User: The target is the Trp operon repressor from Luteibacter: MKRRSLDPETPSDSAETSLCEALLGLSSVEEMRAFLHDLCTPAEIEVMVDRWRVVPHLLEGRSYREIHERTAVSITTIGRVARYLNQGNGGYMAAAARRNLGGDA

The starting nanobody, numbered sequentially like the target, is: EVQLVESGGGLVKPGGSLRLSCAASGFNLRWHIMAWFRQAPGKEREFVSKISYSGSIDYADSVKGRFTISRDNAKNSLYLQMNSLRAEDTAVYYCARRLIEPDGASYIWGQGTLVTVSS

Folding the sequences together gives this model.
């Protein structure tokens, strides 16, 4: 008797690498915007934008309260970004350095 | 755990040179603002030099032209080359990493290495 089962592919490091390679292959802001809007929901885009836009403020040494007042981004989100700037994977810093953001005194 | 360990301090004659090292662990040094500070006996800790993640460098006026900050990302290490040393350079030298906190920014400090410039 034949057994019927589902065995879906398990995502691997190669799947994440493939996504990263797709992102690296984009050559303009227009292409990147189009890809992100296809890939993400509007809510996911808003979260990503909020996380990114507080990075320069944190690098300039602004307090969480001041950043919240300037951006309306939640203190929880600001704190999350700060944790990854202090003890993360270096991704925010790599992007910020390429754009010369927050090269403070 | 984040650690900064300074080395290379010692006794040197005026006009001499010394190279300080700071080995970093628990984080990738290349992605942070790194600095050297110093504290002479009876004085407050003072800024010496910093290097940003973008490679931008700044020096205190008192050391400009004599000291050179650098880093080696492969070794996760920060350096301070000190030339034309003067008695006024005698201090404990601290490696520091800038830390983002809710009220602004502060530093994580190493334990320091003593530099004595004396005849």
């Amino acid at each position: 008797m034949k057994r019927r089962s589902l065995d879906p592919e398990t995502p691997s490091d190669s799947a994440e690498t493939s996504l990263c390679e797709a992102l690296l292959g984009l050559s303009s802001v227009e292409e990147m915007r189009a890809f992100l809007h296809d890939l993400c929901t509007p809510a996911e885009i808003e979260v990503m934008v909020d996380r990114w836009r507080v990075v320069p403020h944190l690098l300039e040494g602004r307090s969480y309260r001041e950043i919240h007042e300037r951006t309306a981004v939640s203190i929880t989100t600001i704190g999350r970004v700060a944790r990854y700037l202090n003890q993360g994977n270096g991704g925010y810093m790599a992007a910020a350095a390429r754009r010369n953001l927050g090269g403070d005194a | 755990e984040v650690q900064l360990v300074e080395s290379g301090g010692g006794l040197v004659k005026p006009g001499g040179s010394l190279r300080l090292s700071c080995a970093a662990s628990g984080f990738n040094l290349r992605w942070h603002i790194m600095a050297w500070f110093r504290q002479a006996p009876g004085k407050e800790r003072e800024f010496v030099s910093k290097i940003s993640y973008s490679g931008s460098i700044d020096y205190a006026d008192s050391v400009k032209g004599r000291f050179t900050i650098s880093r080696d990302n492969a070794k996760n290490s920060l350096y301070l080359q000190m030339n034309s040393l003067r008695a006024e350079d005698t201090a404990v030298y601290y490696c520091a990493r800038r830390l983002i906190e809710p009220d602004g920014a502060s530093y994580i400090w190493g334990q320091g290495t003593l530099v004595t410039v004396s005849s």

Expert: All structures and binding effects discussed here are predictions, and none is a measurement.

User: Would the L99Q/A105L variant hurt the binder's grip on the target?

Expert: No, it is predicted to improve it, and becomes the parent sequence. In CDR3, alanine 105 only grazes target G61, whereas leucine packs against target G61 and A105. Position 99 meets target N86 either way, and binder Y53 loses a hydrogen bond to target G102. Leucine's longer reach may explain the gain, though neither swap is tested alone.

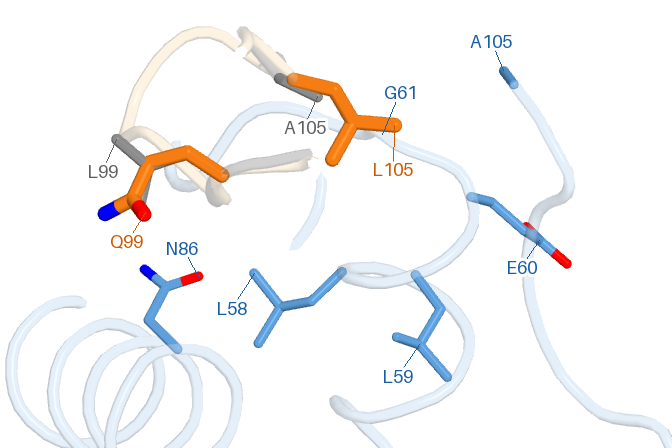
L99Q/A105L near target G61, N86 and A105, with old side chains gray, new ones orange and target residues blue. In every panel, a dashed line is a polar contact in that particular model; only those that persist from model to model count as bonds in the text.

User: Comment on whether Q99E/I100T favours or disfavours binding.

Expert: It strongly disfavours predicted binding, and no reliable pose emerges. In the parent, CDR3's I100 rests against target L58 and L85. Threonine may be too small and polar for those leucines, or the new charge at 99 may be responsible.

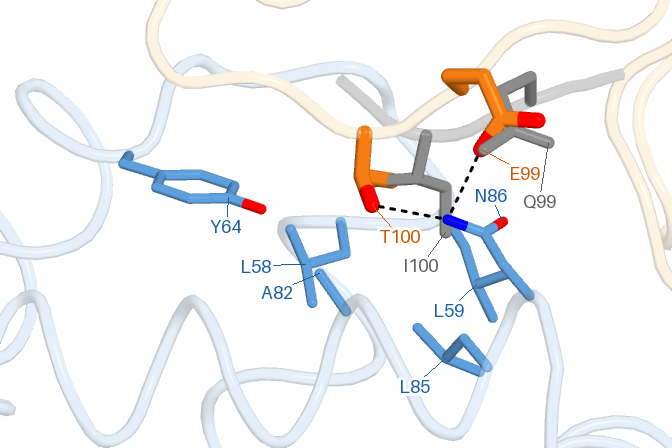
Q99E/I100T with target L58, L85 and N86.

User: Does W31Y/Y53F make this a better binder?

Expert: No, it is predicted to be about the same, so the parent stays. Tyrosine at CDR1 position 31 covers target G90, M93 and A94, as tryptophan does. Phenylalanine at CDR2 position 53 gives up a hydrogen bond to the target's L101 backbone but adds L59 and A96 to its contacts with M93 and A97. This largely nonpolar surface seems to accept different aromatic rings.

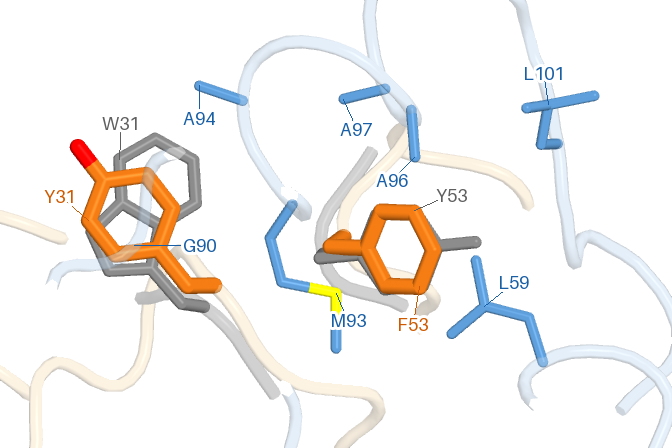
W31Y/Y53F with target L59, G90, M93, A94 and A97.

User: If Q99K were made, would binding suffer?

Expert: Yes, predicted binding would suffer badly. Glutamine lies against target N86, while lysine finds no stable partner and the pose shifts. Binder I100 gains target A82, but binder W31, H32 and Y53 lose target G90, N86 and M93, respectively. A long, positively charged side chain appears to fit poorly here.

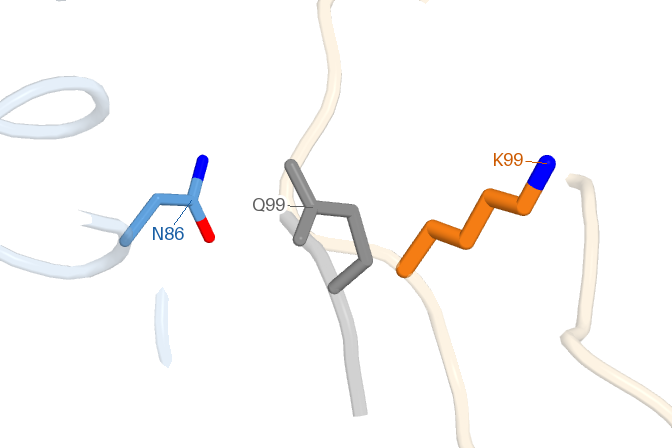
Q99K beside target N86.

User: Predict the outcome of D103S on complex formation.

Expert: Complex formation is predicted to be favoured, and the swap joins the parent sequence. Aspartate and serine at this CDR3 position both just brush target S63, so the contacts do not explain the gain.

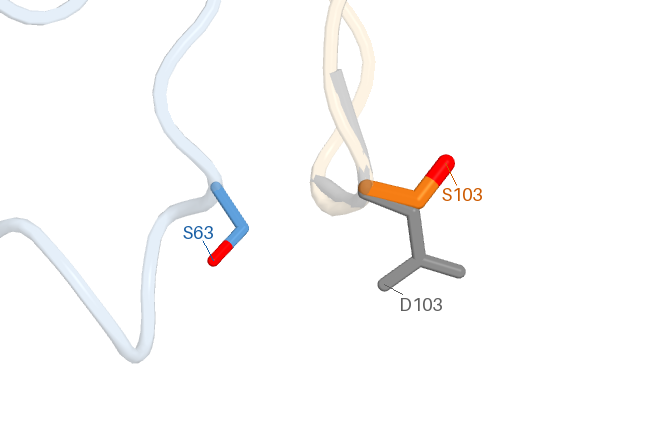
D103S beside target S63.

User: How does Q99Y change affinity for the target?

Expert: Predicted affinity is about unchanged, and Q99 stays. Tyrosine packs against target N86, which glutamine only skims in this parent, but binder R97 loses its hydrogen bond to target Q87. The two effects may cancel.

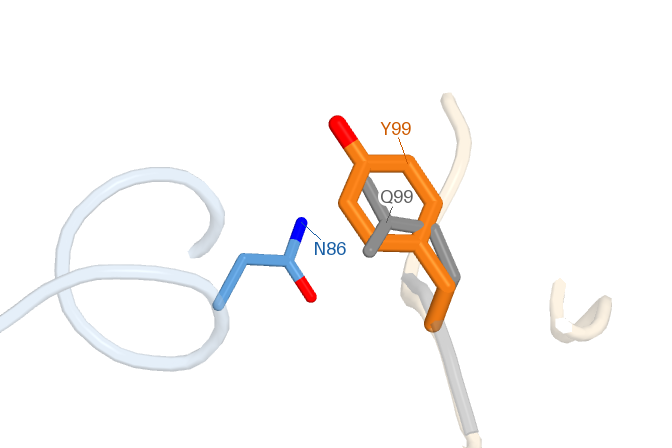
Q99Y beside target N86.

User: Would L105I hurt the binder's grip?

Expert: Yes, it is expected to weaken binding. Leucine reaches target G61 and A105, while isoleucine keeps only G61, and the bond from binder R97 to target Q87 is lost. The two side chains are equal in size, so branching next to the backbone may be the drawback.

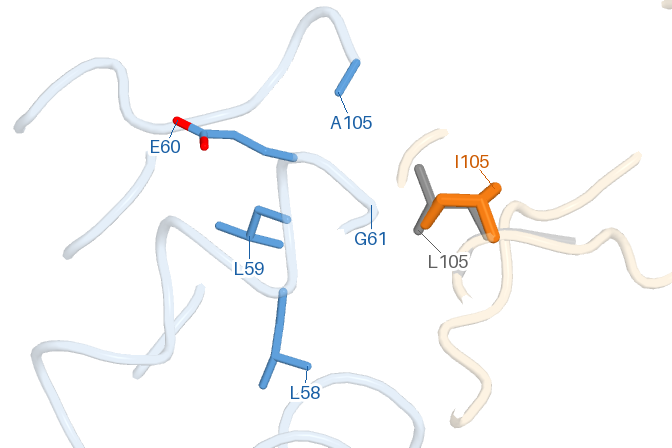
L105I with target G61 and A105.

User: Comment on whether R97N/G104Q favours or disfavours binding.

Expert: It heavily disfavours modelled binding, leaving no trustworthy pose. In the parent's CDR3, R97 hydrogen-bonds to target Q87 and the N86 backbone, while G104 lightly touches the target's G61, R62 and S63 loop. Asparagine may be too short for those bonds, and glutamine may crowd the loop.

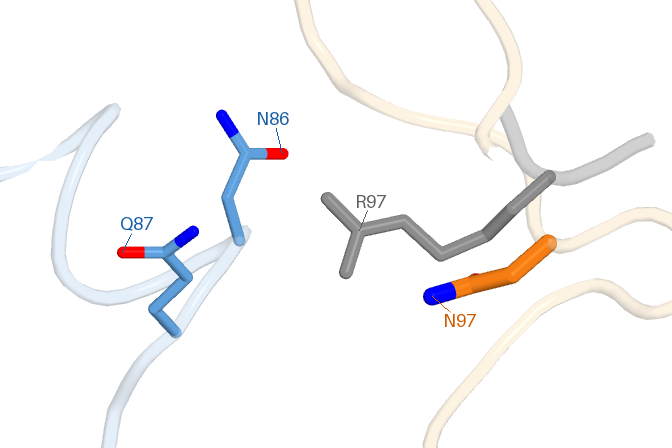
R97N with target N86 and Q87.

User: Does I33Y/I100Y make this a better binder?

Expert: Yes, it is predicted to, and both swaps enter the parent sequence. In CDR1, I33 scarcely reaches target G103 and A105, whereas Y33 packs against A105 and hydrogen-bonds to its backbone. Binder Y100 keeps isoleucine's contacts with target L58 and L85 and its backbone bond to N86, and adds packing with L59, N86 and M93.

Elsewhere, binder S52, Y53 and R98 gain contacts with target D104, A96 and G103, respectively, though Y53 loses its bond to target L101. The larger rings plausibly fill space that isoleucine leaves open.

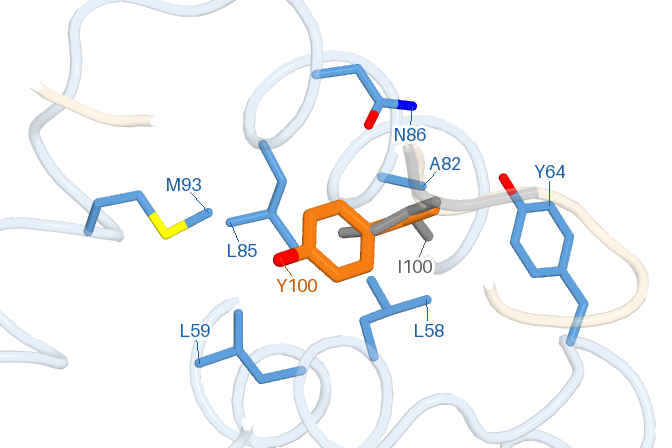
I100Y among target L58, L59, L85, N86 and M93.

User: If W31A/Y53P were made, would binding suffer?

Expert: Yes, computed binding would suffer greatly. Alanine hardly reaches the target G90 and M93 that tryptophan covers. Proline retains target M93 but loses L59, A96, A97 and the bond to G102. Binder Y33 and Q99 gain some packing, while K50, S52 and R98 lose contacts with the target's tail. Since other aromatics are tolerated here, losing the rings is a likely cause.

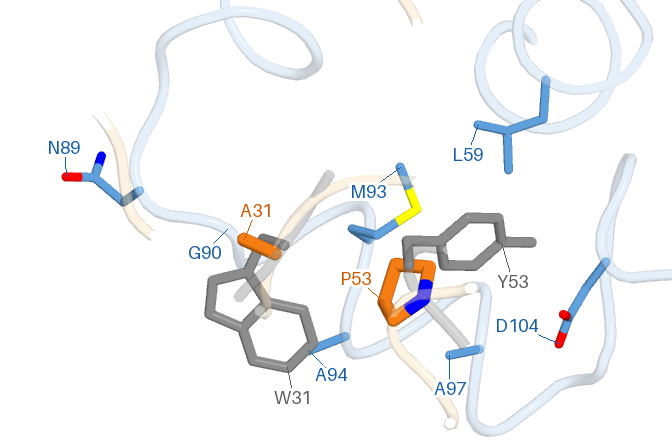
W31A/Y53P with target L59, G90, M93, A94 and A97.

User: Predict the outcome of Q99V/G104L on complex formation.

Expert: It is predicted to be strongly disfavoured, with no dependable pose. The parent's Q99 and G104 make only glancing contact, with target N86 and the G61 to S63 loop respectively. Leucine may lack room there, or CDR3 may need a backbone shape that glycine adopts most easily. Valine could also contribute.

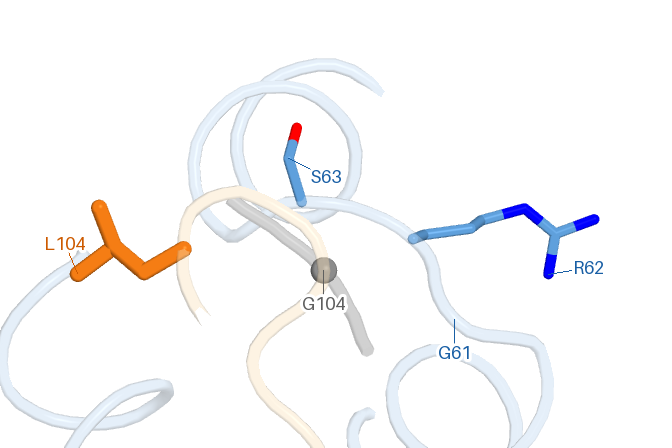
G104L laid onto the parent's pose beside target G61, R62 and S63.

User: How does Q99L/G104S change affinity?

Expert: It sharply lowers predicted affinity, and the binder cannot be placed with confidence. Leucine 99 sits against target N86 in the starting nanobody, so suspicion falls on G104S. Even serine may be a poor substitute for glycine beside the target loop, although this variant does not isolate it.

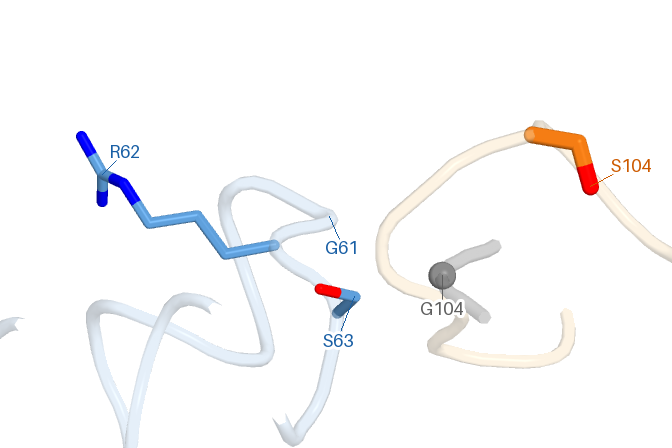
G104S laid onto the parent's pose beside target G61, R62 and S63.

User: Would R97K/R98S hurt the binder's grip?

Expert: Yes, it would greatly weaken predicted binding. Lysine keeps the bond to the target's N86 backbone but loses Q87. Serine drops R98's bonds to the backbone of target G103 and A105, and merely grazes N86. Binder K50 and Y53 also lose contacts, while V2 and Q99 gain some. Arginine's reach and multiple hydrogen-bond donors probably matter in this part of CDR3.

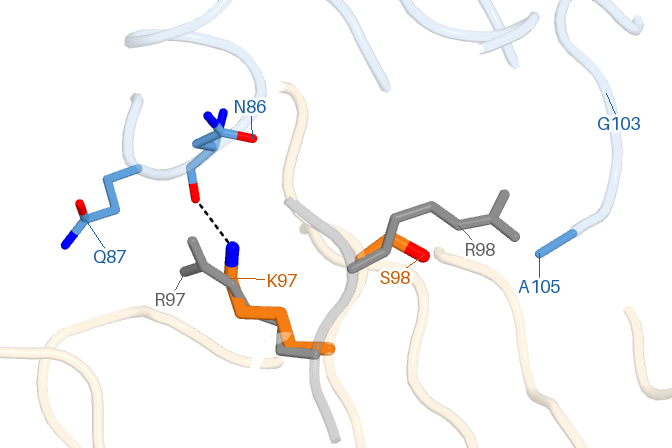
R97K/R98S with target N86, Q87, G103 and A105.

User: Comment on whether F27P/Y100L favours or disfavours binding.

Expert: It is predicted to disfavour binding strongly. Leucine 100 picks up target A82 but loses tyrosine's contacts with L59 and M93. In CDR1, proline packs against target Q87, which F27 only brushes, yet binder G26 and R97 both lose their bonds to Q87. Reduced packing at 100 and an altered CDR1 backbone could each contribute.

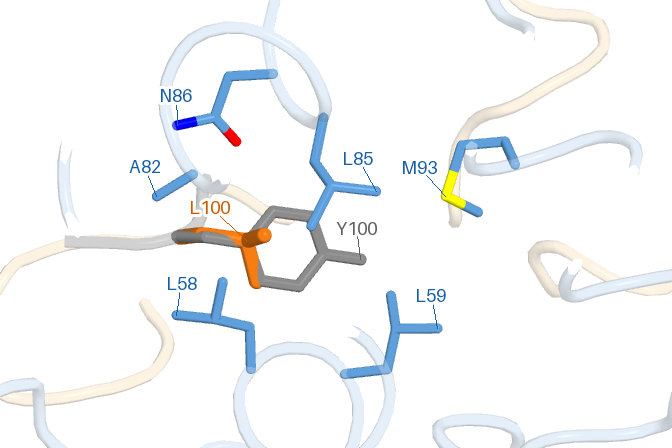
Y100L among target L58, L59, A82, L85, N86 and M93.

User: Does S54A/Y100I make this a better binder?

Expert: No, it is predicted to be a worse one. In CDR2, alanine touches target A97 but lacks the hydroxyl that bonds S54 to target D104. Isoleucine 100 keeps the backbone bond to target N86, but its packing shrinks to L58 and L85. Binder K50 and R98 lose bonds to the target's tail, and Y53 switches its bond from target G102 to L101. Either swap could account for the decline.

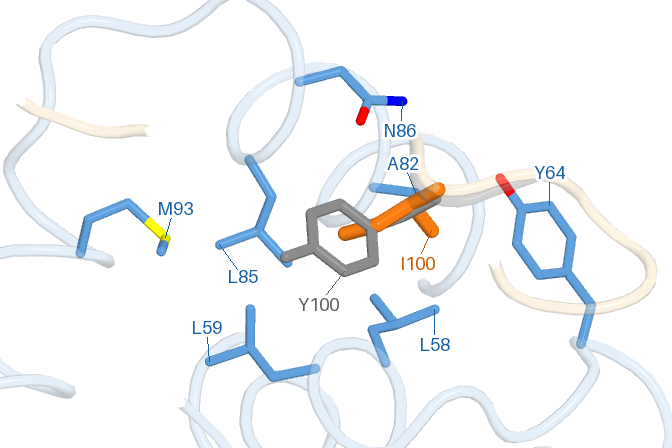
Y100I among target L58, L59, L85, N86 and M93.

User: If G104S/L105N were made, would binding suffer?

Expert: Yes, modelled binding would suffer severely, with no convincing pose. Polar asparagine replaces the leucine lying against target G61, and the neighbouring glycine is lost. Every variant that replaces binder G104 lacks a reliable pose, which suggests glycine matters, though each carries a second swap.

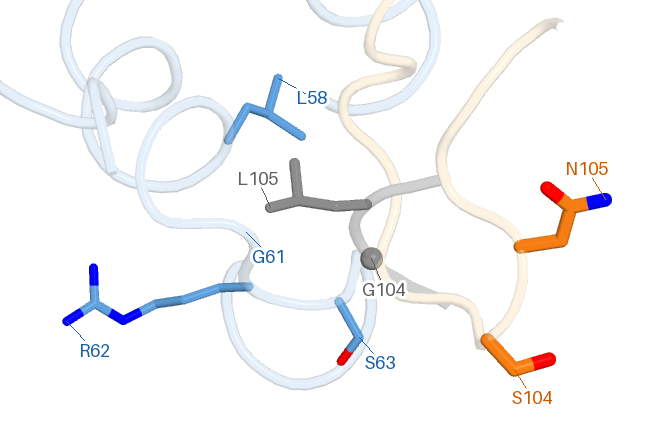
G104S/L105N laid onto the parent's pose near target L58, G61, R62 and S63.

User: Which sequence ranks best overall, and what does this target want from a binder?

Expert: The I33Y/L99Q/I100Y/D103S/A105L variant ranks best, with a confidently modelled interface and far better predicted binding than the start: EVQLVESGGGLVKPGGSLRLSCAASGFNLRWHYMAWFRQAPGKEREFVSKISYSGSIDYADSVKGRFTISRDNAKNSLYLQMNSLRAEDTAVYYCARRQYEPSGLSYIWGQGTLVTVSS

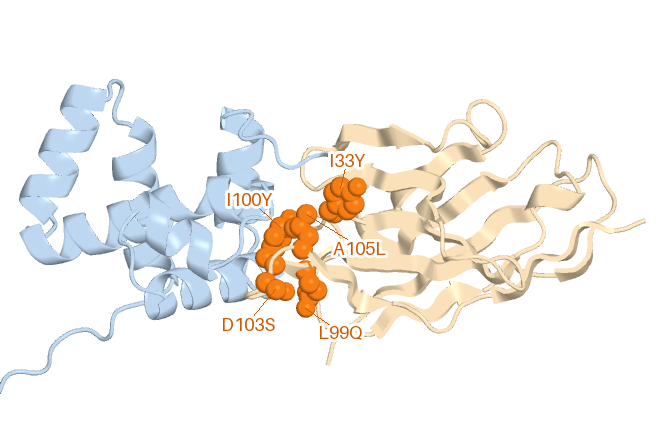
The whole final complex, with the target pale blue, the binder pale orange and side chains that differ from the start as orange spheres.

The predictions favour aromatic rings against the target's nonpolar helix surfaces: binder W31 or Y31 over G90, M93 and A94, Y53 or F53 over L59, M93, A96 and A97, and Y100 against L58, L59, L85 and M93.

Around these, they favour hydrogen-bonding side chains. Binder R97 holds target N86 and Q87, while binder Y33, K50, S52, S54 and R98 engage the target's tail from G103 to A105. Binder G26, Y100 and P102 add backbone bonds to target Q87, N86 and Y64, respectively.

Beside the target's G61 to S63 loop, the predictions prefer binder S103, G104 and L105, and position 99 accepts glutamine or tyrosine near target N86. They disfavour lysine at 99 and isoleucine at 105. On the less direct evidence of paired swaps, they also argue against removing the aromatic rings, the arginine pair or G104.